# An antibody Fv against C.ClaIP

The target is C.ClaIP, from Bacillales: MIIRSMKNDNDVILTQEIKRIEFQKAFGKNIKRLRQQQELTQDRLGYLAELDRSYIGGIERGERNVCLSNIKRIADALKVSVNDLFNFKEATTYEELCTND

The starting Fv, numbered sequentially along its heavy (H:) and light (L:) chains, with target residues left unprefixed: VH: QVQLQESGPGLVKPSETLSLTCTVSGGSISSGSYSWGWIRQPPGKGLEWIGSIFSSGSTSYNPSLKSRVTISVDTSKNQFSLKMNSMTAADTAVYYCARIIYALSSGRGGTIVATVPYWGQGTLVTVSS VL: QSALTQPPSVSGAPGQRVAISCTGSSASSAMGSSVHWYQQLPRTAPKLLIYGDNKRKSGVPDRFSGSQSGTSASLVITGLQPEDEADYFCQSWDSSLSEAVFGTGTKVTVL

Modelled complex:
Amino acid sequence: MIIRSMKNDNDVILTQEIKRIEFQKAFGKNIKRLRQQQELTQDRLGYLAELDRSYIGGIERGERNVCLSNIKRIADALKVSVNDLFNFKEATTYEELCTND
Amino acid sequence: QVQLQESGPGLVKPSETLSLTCTVSGGSISSGSYSWGWIRQPPGKGLEWIGSIFSSGSTSYNPSLKSRVTISVDTSKNQFSLKMNSMTAADTAVYYCARIIYALSSGRGGTIVATVPYWGQGTLVTVSS
Amino acid sequence: QSALTQPPSVSGAPGQRVAISCTGSSASSAMGSSVHWYQQLPRTAPKLLIYGDNKRKSGVPDRFSGSQSGTSASLVITGLQPEDEADYFCQSWDSSLSEAVFGTGTKVTVL
């Protein structure tokens, strides 16, 4: 018999959501960095990737859970490998909220 | 720049359902890293966390209120809402909507951090017959 | 319950220093997480002052400072001003209850 941990299910769900958001933000930040290094606007990257400018903006802000096909489109549009899109370290959002706009 | 405004009835009869809406302006409710939540304060007393919702639809509720609370999001109206069933006099309070930031601390095992940087003005809800 | 306990009130003359403690009720799961502080002026919503134990939110005067040690956290106001008369709440996360927990609140009176 395996006795389950007494940890609250809310903590598991919240931790998963926090980790997802942190990953999406780090990914979007790296996409923005790569786009800006090529002096592309979001409109231009969207055109090259056949994705809406607003979708690119959402990715860069960490608001989108990007599917594999769109990840590939973005890599191709930026002329980098898919691995290059994931060459980042995750950062906490904790400091961002405290500098807020 | 972001602003939160509560709306709904100020008076609710015992046993009925409270329904409040929070309208978000100066920012998008779908915007990234934020969670949206409700906190209440009985007159002259302290603050009580009710719960929150992510734009993904994932919710977190105060365990003592969970059985009668529902929080939902309407992204097309840039709003989120609170429904609380079976209201009693003990539920009389000022209700605040809020923008909540969750993070993991860098400590052992990573602990959850919840911070509330923005609050609505609050709306008094009185439960009376 | 597993509330964060604060003194009900503290007072000081203008220019003086006041300190507000925030203490977990047991070997508290809430004190293993960061502590935040909120100011609530009369008839207004709370406002975030200090987050992450000791970091001031933008626009908060540097006479407000926070610290955490062991099972206790503290908010200190130096150079007390009449406009600092308000209720102050600490807040953290209780991992055993999986919820945010607010302190009992402290009324600061400026004499």

Every structure and outcome here comes from computation, and no affinity has been measured.

## The target's helices and the loop at R61–E63

In trial 1, grafting H:S60→V, H:Y102→K and H:T115→Y onto the starting sequence loosens its predicted grip. H:V60 extends the serine's L14 contact to N10 and I13, and H:Y115 reaches Y94 and C98, but H:I101 and H:I112 let go of L97 and I18. H:K102 still lies against L14 and I18, and I suspect a charge sits badly among those greasy side chains. The start remains the parent sequence.

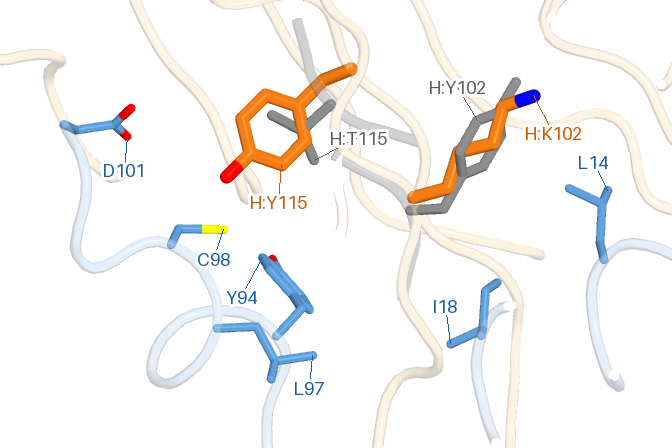
H:Y102→K and H:T115→Y near L14, I18, Y94 and C98, with old side chains gray, new ones orange and target residues blue. Here and below, any dashes link polar atoms that lie close in one sampled model; some don't hold up in repeat predictions, and the text doesn't count them.

In trial 2, H:S33→R likely makes the binder neither tighter nor looser. The serine only grazes I21 and K25, whereas the arginine hydrogen-bonds to the R61 backbone. Its charge near K25 may offset that gain, and the change is set aside.

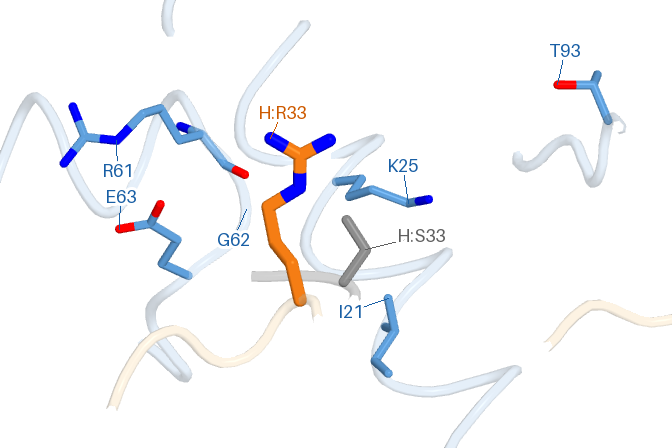
H:S33→R with I21, K25, R61 and E63.

With H:G32→M in trial 3, binding is expected to stay level with the parent sequence. Glycine makes only glancing contact, while methionine rests against E63 and forms a main-chain hydrogen bond with it. L:S98 slips off N10, and we keep the glycine.

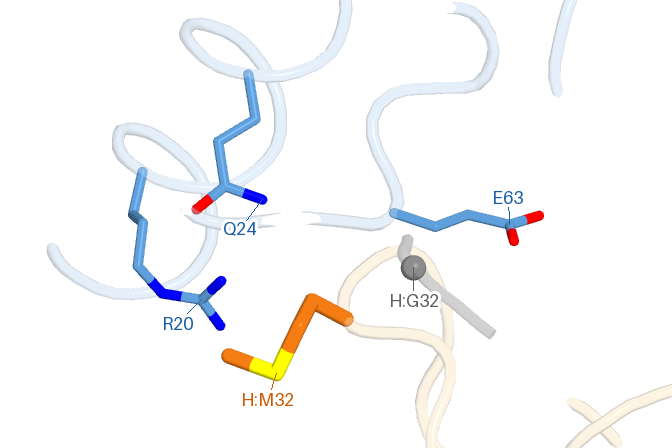
H:G32→M beside R20, Q24 and E63, with the old binder laid onto the new pose.

Trial 4 pairs H:S33→R with H:S60→V, and this raises predicted affinity. H:R33 again bonds to the R61 backbone and now leans on E63 and K25, despite the latter's like charge. Branched, nonpolar H:V60 covers N10, I13 and L14, where serine covered just L14. Since arginine alone was neutral, valine appears to supply the gain, though it may need the arginine present. Both enter the parent sequence.

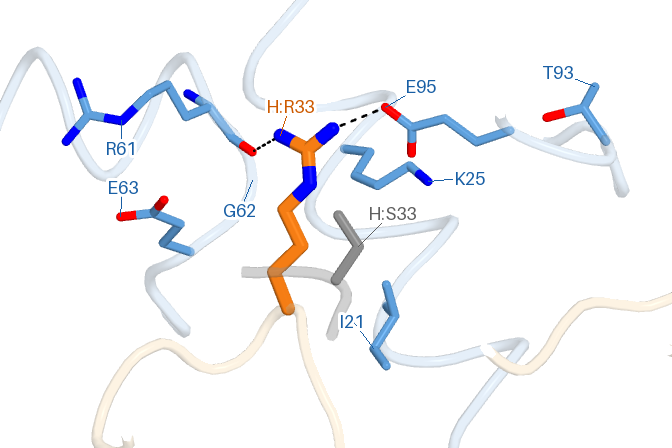
H:S33→R among K25, R61, E63 and E95.

I'd call trial 5, H:G32→F with H:Y102→H, a predicted loser for binding. H:F32 adds contact with R20 and N65, but its backbone bonds to R20 and E63 are ones glycine already makes in this parent. H:S31 loses E63. Histidine keeps the tyrosine's partners, L14 and I18, perhaps covering them less well. Either change could be responsible, and neither is kept.

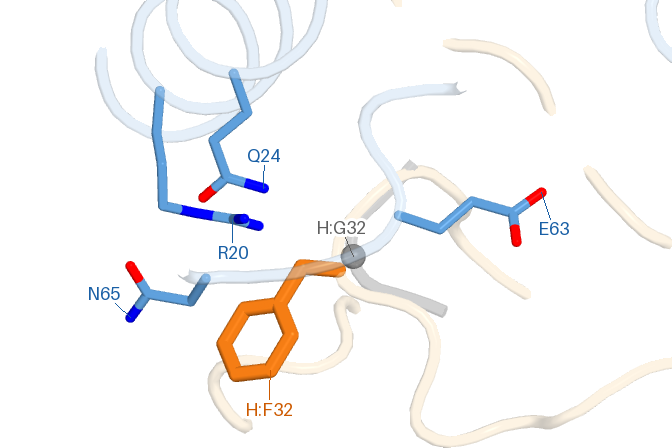
H:G32→F beside R20, E63 and N65.

For trial 6, my guess is that H:V60→L, H:Y102→F and H:L104→A weaken modelled binding. The first two preserve their contacts, but alanine hardly reaches I18, whereas H:L104 lies across both I18 and K19. That lost packing is the likeliest cost, although it is not isolated. The parent sequence stands.

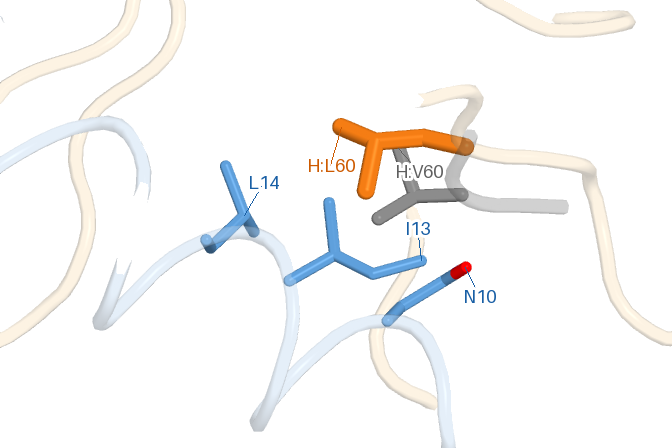
H:V60→L against N10, I13 and L14.

## The target's C-terminal end

In trial 7, grafting on H:S31→N, H:I101→S and H:Y118→I improves the predicted grip. The longer asparagine adds a hydrogen bond to an existing E63 contact. H:S101 gives up most of the isoleucine's hold on L97, and H:I118 trades a hydrogen bond to D101 for packing against N100. With Y94 contacts also lost, this mixed picture does not readily explain the gain. All three go into the parent sequence.

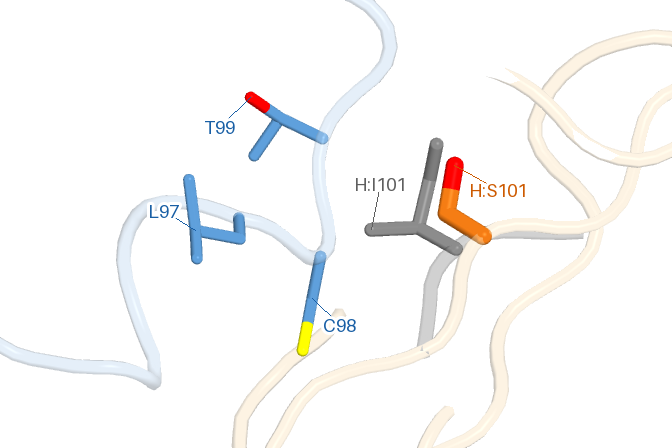
H:I101→S near L97, C98 and T99.

In trial 8, H:Y34→R likely makes a tighter binder. The tyrosine has no persistent partner, but arginine forms salt bridges with E96 and D101 and bonds to the D101 backbone. Its neighbour H:R33 gains a salt bridge to E95 as well. This end of the target is acidic, so a long, positive side chain is a natural fit. The change is carried forward.

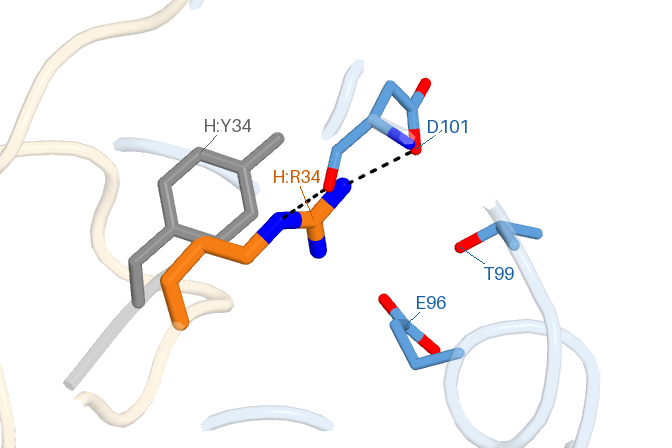
H:Y34→R with E96, T99 and D101.

Once H:S101→D, H:A103→L and L:S96→W are made in trial 9, binding is expected to decrease. In the current parent, H:S101 bonds to the E96 backbone and sits against E96 and L97; aspartate retains only L97. The salt bridges from H:R33 to E95 and E96, and from H:R34 to E96, also go, plausibly because a new carboxylate disturbs this acidic patch. H:L103 keeps alanine's Y94 and L97 contacts, and L:W96 finds no lasting partner. None is retained.

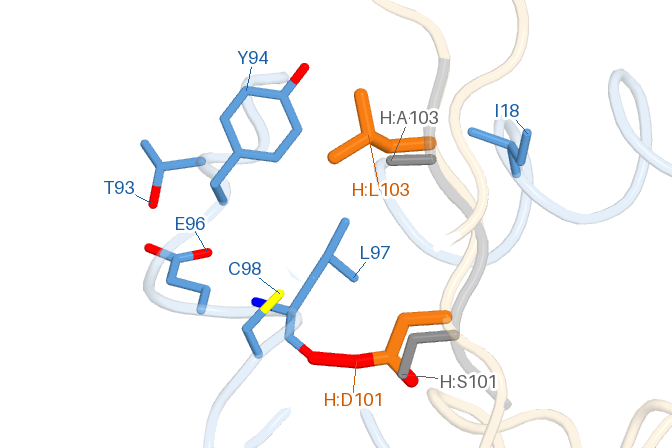
H:A103→L and H:S101→D near Y94, E96 and L97.

Trial 10 brings H:V60→I, H:Y61→G and H:R99→L, which lower predicted affinity sharply. H:I60 has the same partners as valine, and H:G61 preserves the backbone bond to N10. H:R99, however, bonds to the backbone of E96, T99 and D101 and to the T99 side chain, and leucine can do none of this. H:V2 also releases N100 and D101. I suspect the missing arginine most, and the parent sequence is unchanged.

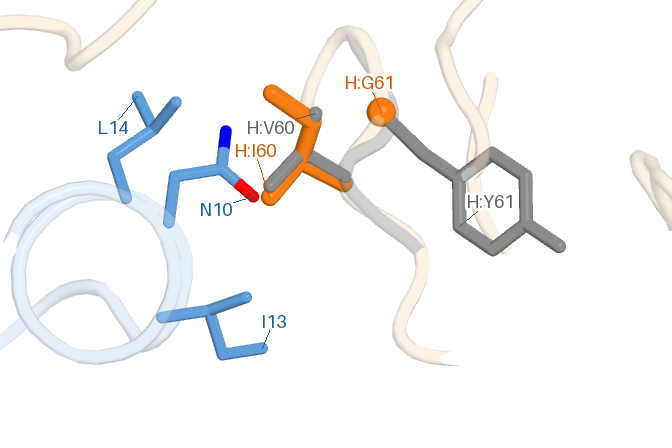
H:V60→I and H:Y61→G by N10, I13 and L14, with the old binder laid onto the new pose.

I'd call trial 11, H:T59→S with H:S101→A and H:S105→G, neutral for predicted binding. H:S59 and H:G105 only brush I13 and Y94, like their predecessors. H:A101 loses the hydroxyl's bond but stays against E96 and L97, which suggests that being small and uncharged matters more here than hydrogen bonding. These changes are not adopted.

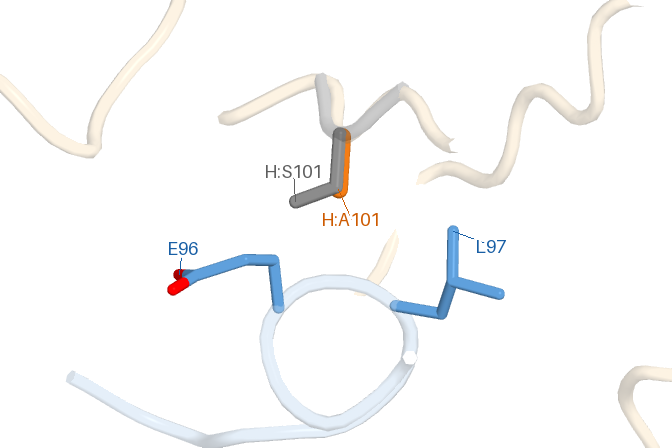
H:S101→A against E96 and L97.

## Around CDR-H3 and the flanking loops

My guess for trial 12 is that H:L104→I with H:I118→M weakens computed binding. H:I104 holds I18 and picks up T15, but loses K19 and the backbone bond to Y94 that leucine makes in this parent. H:M118 largely comes away from N100, and H:V2 loses its bond there too. Side-chain shape may matter at either site, and both changes are dropped.

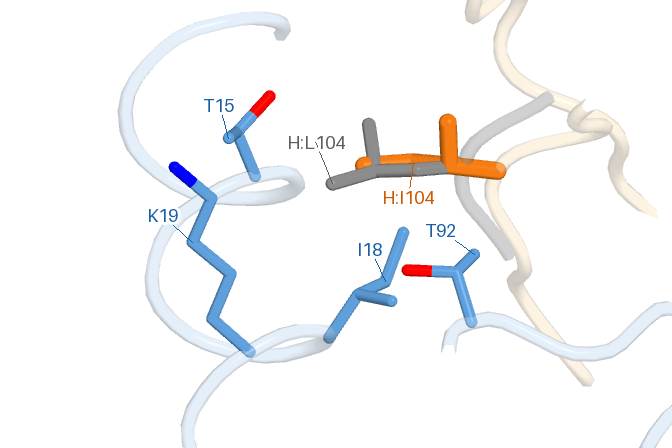
H:L104→I near T15, I18 and K19.

In trial 13, grafting L:S96→Y onto the parent sequence leaves its predicted grip about the same. Serine only skims K7, and tyrosine makes no stable contact, so the ring seems to have nothing to work with. The serine stays.

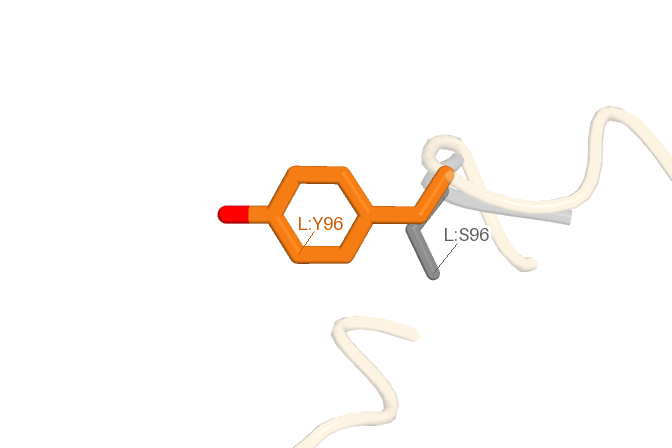
L:S96→Y, with no target residue close enough to be drawn.

In trial 14, H:R99→M, H:L104→H and L:Y51→A likely make a looser binder. Methionine, like leucine earlier, cannot reproduce the hydrogen bonds of H:R99 and scarcely meets T99. H:H104 keeps I18 but loses K19 and Y94, while L:A51 keeps L97 but no longer reaches C98. Each change removes something, so the blame cannot be apportioned, and none is carried forward.

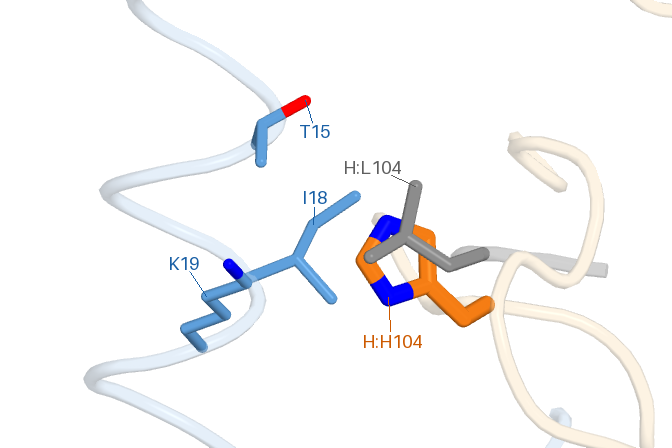
H:L104→H near T15, I18 and K19.

With H:R34→D in trial 15, binding is expected to fall far below that of the parent sequence. Aspartate loses the salt bridges to E96 and D101 and finds no replacement, while H:R33 loses E95 and H:R99 loses bonds to E96 and T99. Arginine outperforms tyrosine here and far outperforms aspartate, each as a single change, which argues strongly for charge complementarity. The arginine stays.

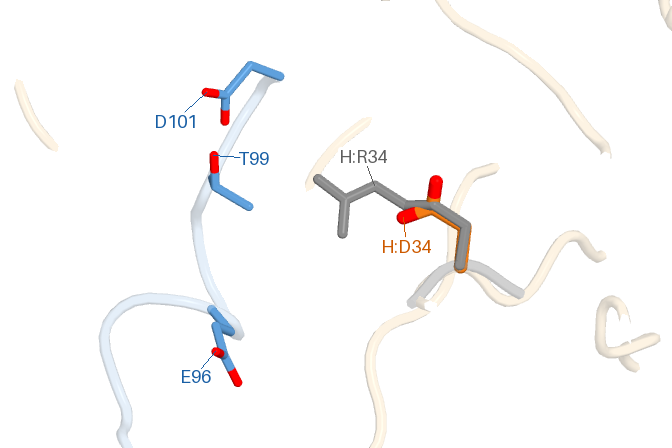
H:R34→D with E96, T99 and D101.

## The whole interface

The best design comes from trial 8 and carries H:S31→N, H:S33→R, H:Y34→R, H:S60→V, H:I101→S and H:Y118→I. It is predicted to bind far better than the start, with a confidently modelled interface.

Its sequence is: VH: QVQLQESGPGLVKPSETLSLTCTVSGGSISNGRRSWGWIRQPPGKGLEWIGSIFSSGSTVYNPSLKSRVTISVDTSKNQFSLKMNSMTAADTAVYYCARISYALSSGRGGTIVATVPIWGQGTLVTVSS VL: QSALTQPPSVSGAPGQRVAISCTGSSASSAMGSSVHWYQQLPRTAPKLLIYGDNKRKSGVPDRFSGSQSGTSASLVITGLQPEDEADYFCQSWDSSLSEAVFGTGTKVTVL

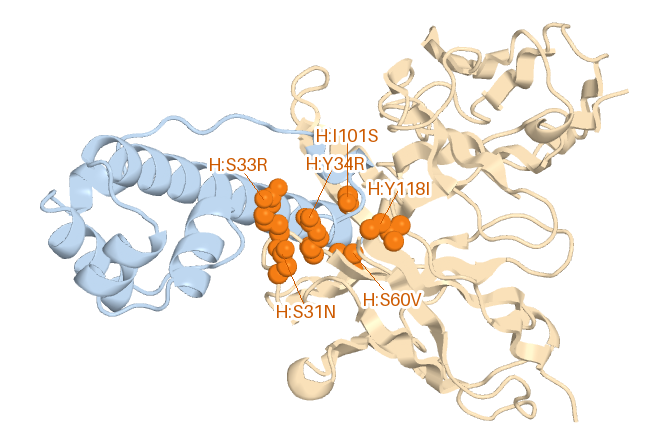
The final complex, with the target pale blue, the binder pale orange and side chains that differ from the start as orange spheres.

Above all, the predictions favor positive, hydrogen-bonding side chains facing the acidic stretch from E95 to D101. The evidence is clearest for H:R34. H:R99 ties down the same stretch, and H:R33 links it to the R61–E63 loop, although that arginine brings no gain alone. Nearby, a small, uncharged residue suits H:101, and H:I118 and L:Y51 supply packing.

On the N-terminal helix, the models favor nonpolar cover: H:V60 over N10, I13 and L14, H:Y102 over L14 and I18, and H:L104 over I18 and K19. Every trial replacing H:Y102 or H:L104 fares worse, though always alongside other changes. H:F54 against L14 and I21, and the bonds from H:S56 and H:S58 to E17, complete this face but are untested.

The predictions argue against acidic side chains at H:34 and probably H:101, and against a nonpolar replacement for H:R99. Extra bulk at H:32 or L:96 brings no predicted benefit.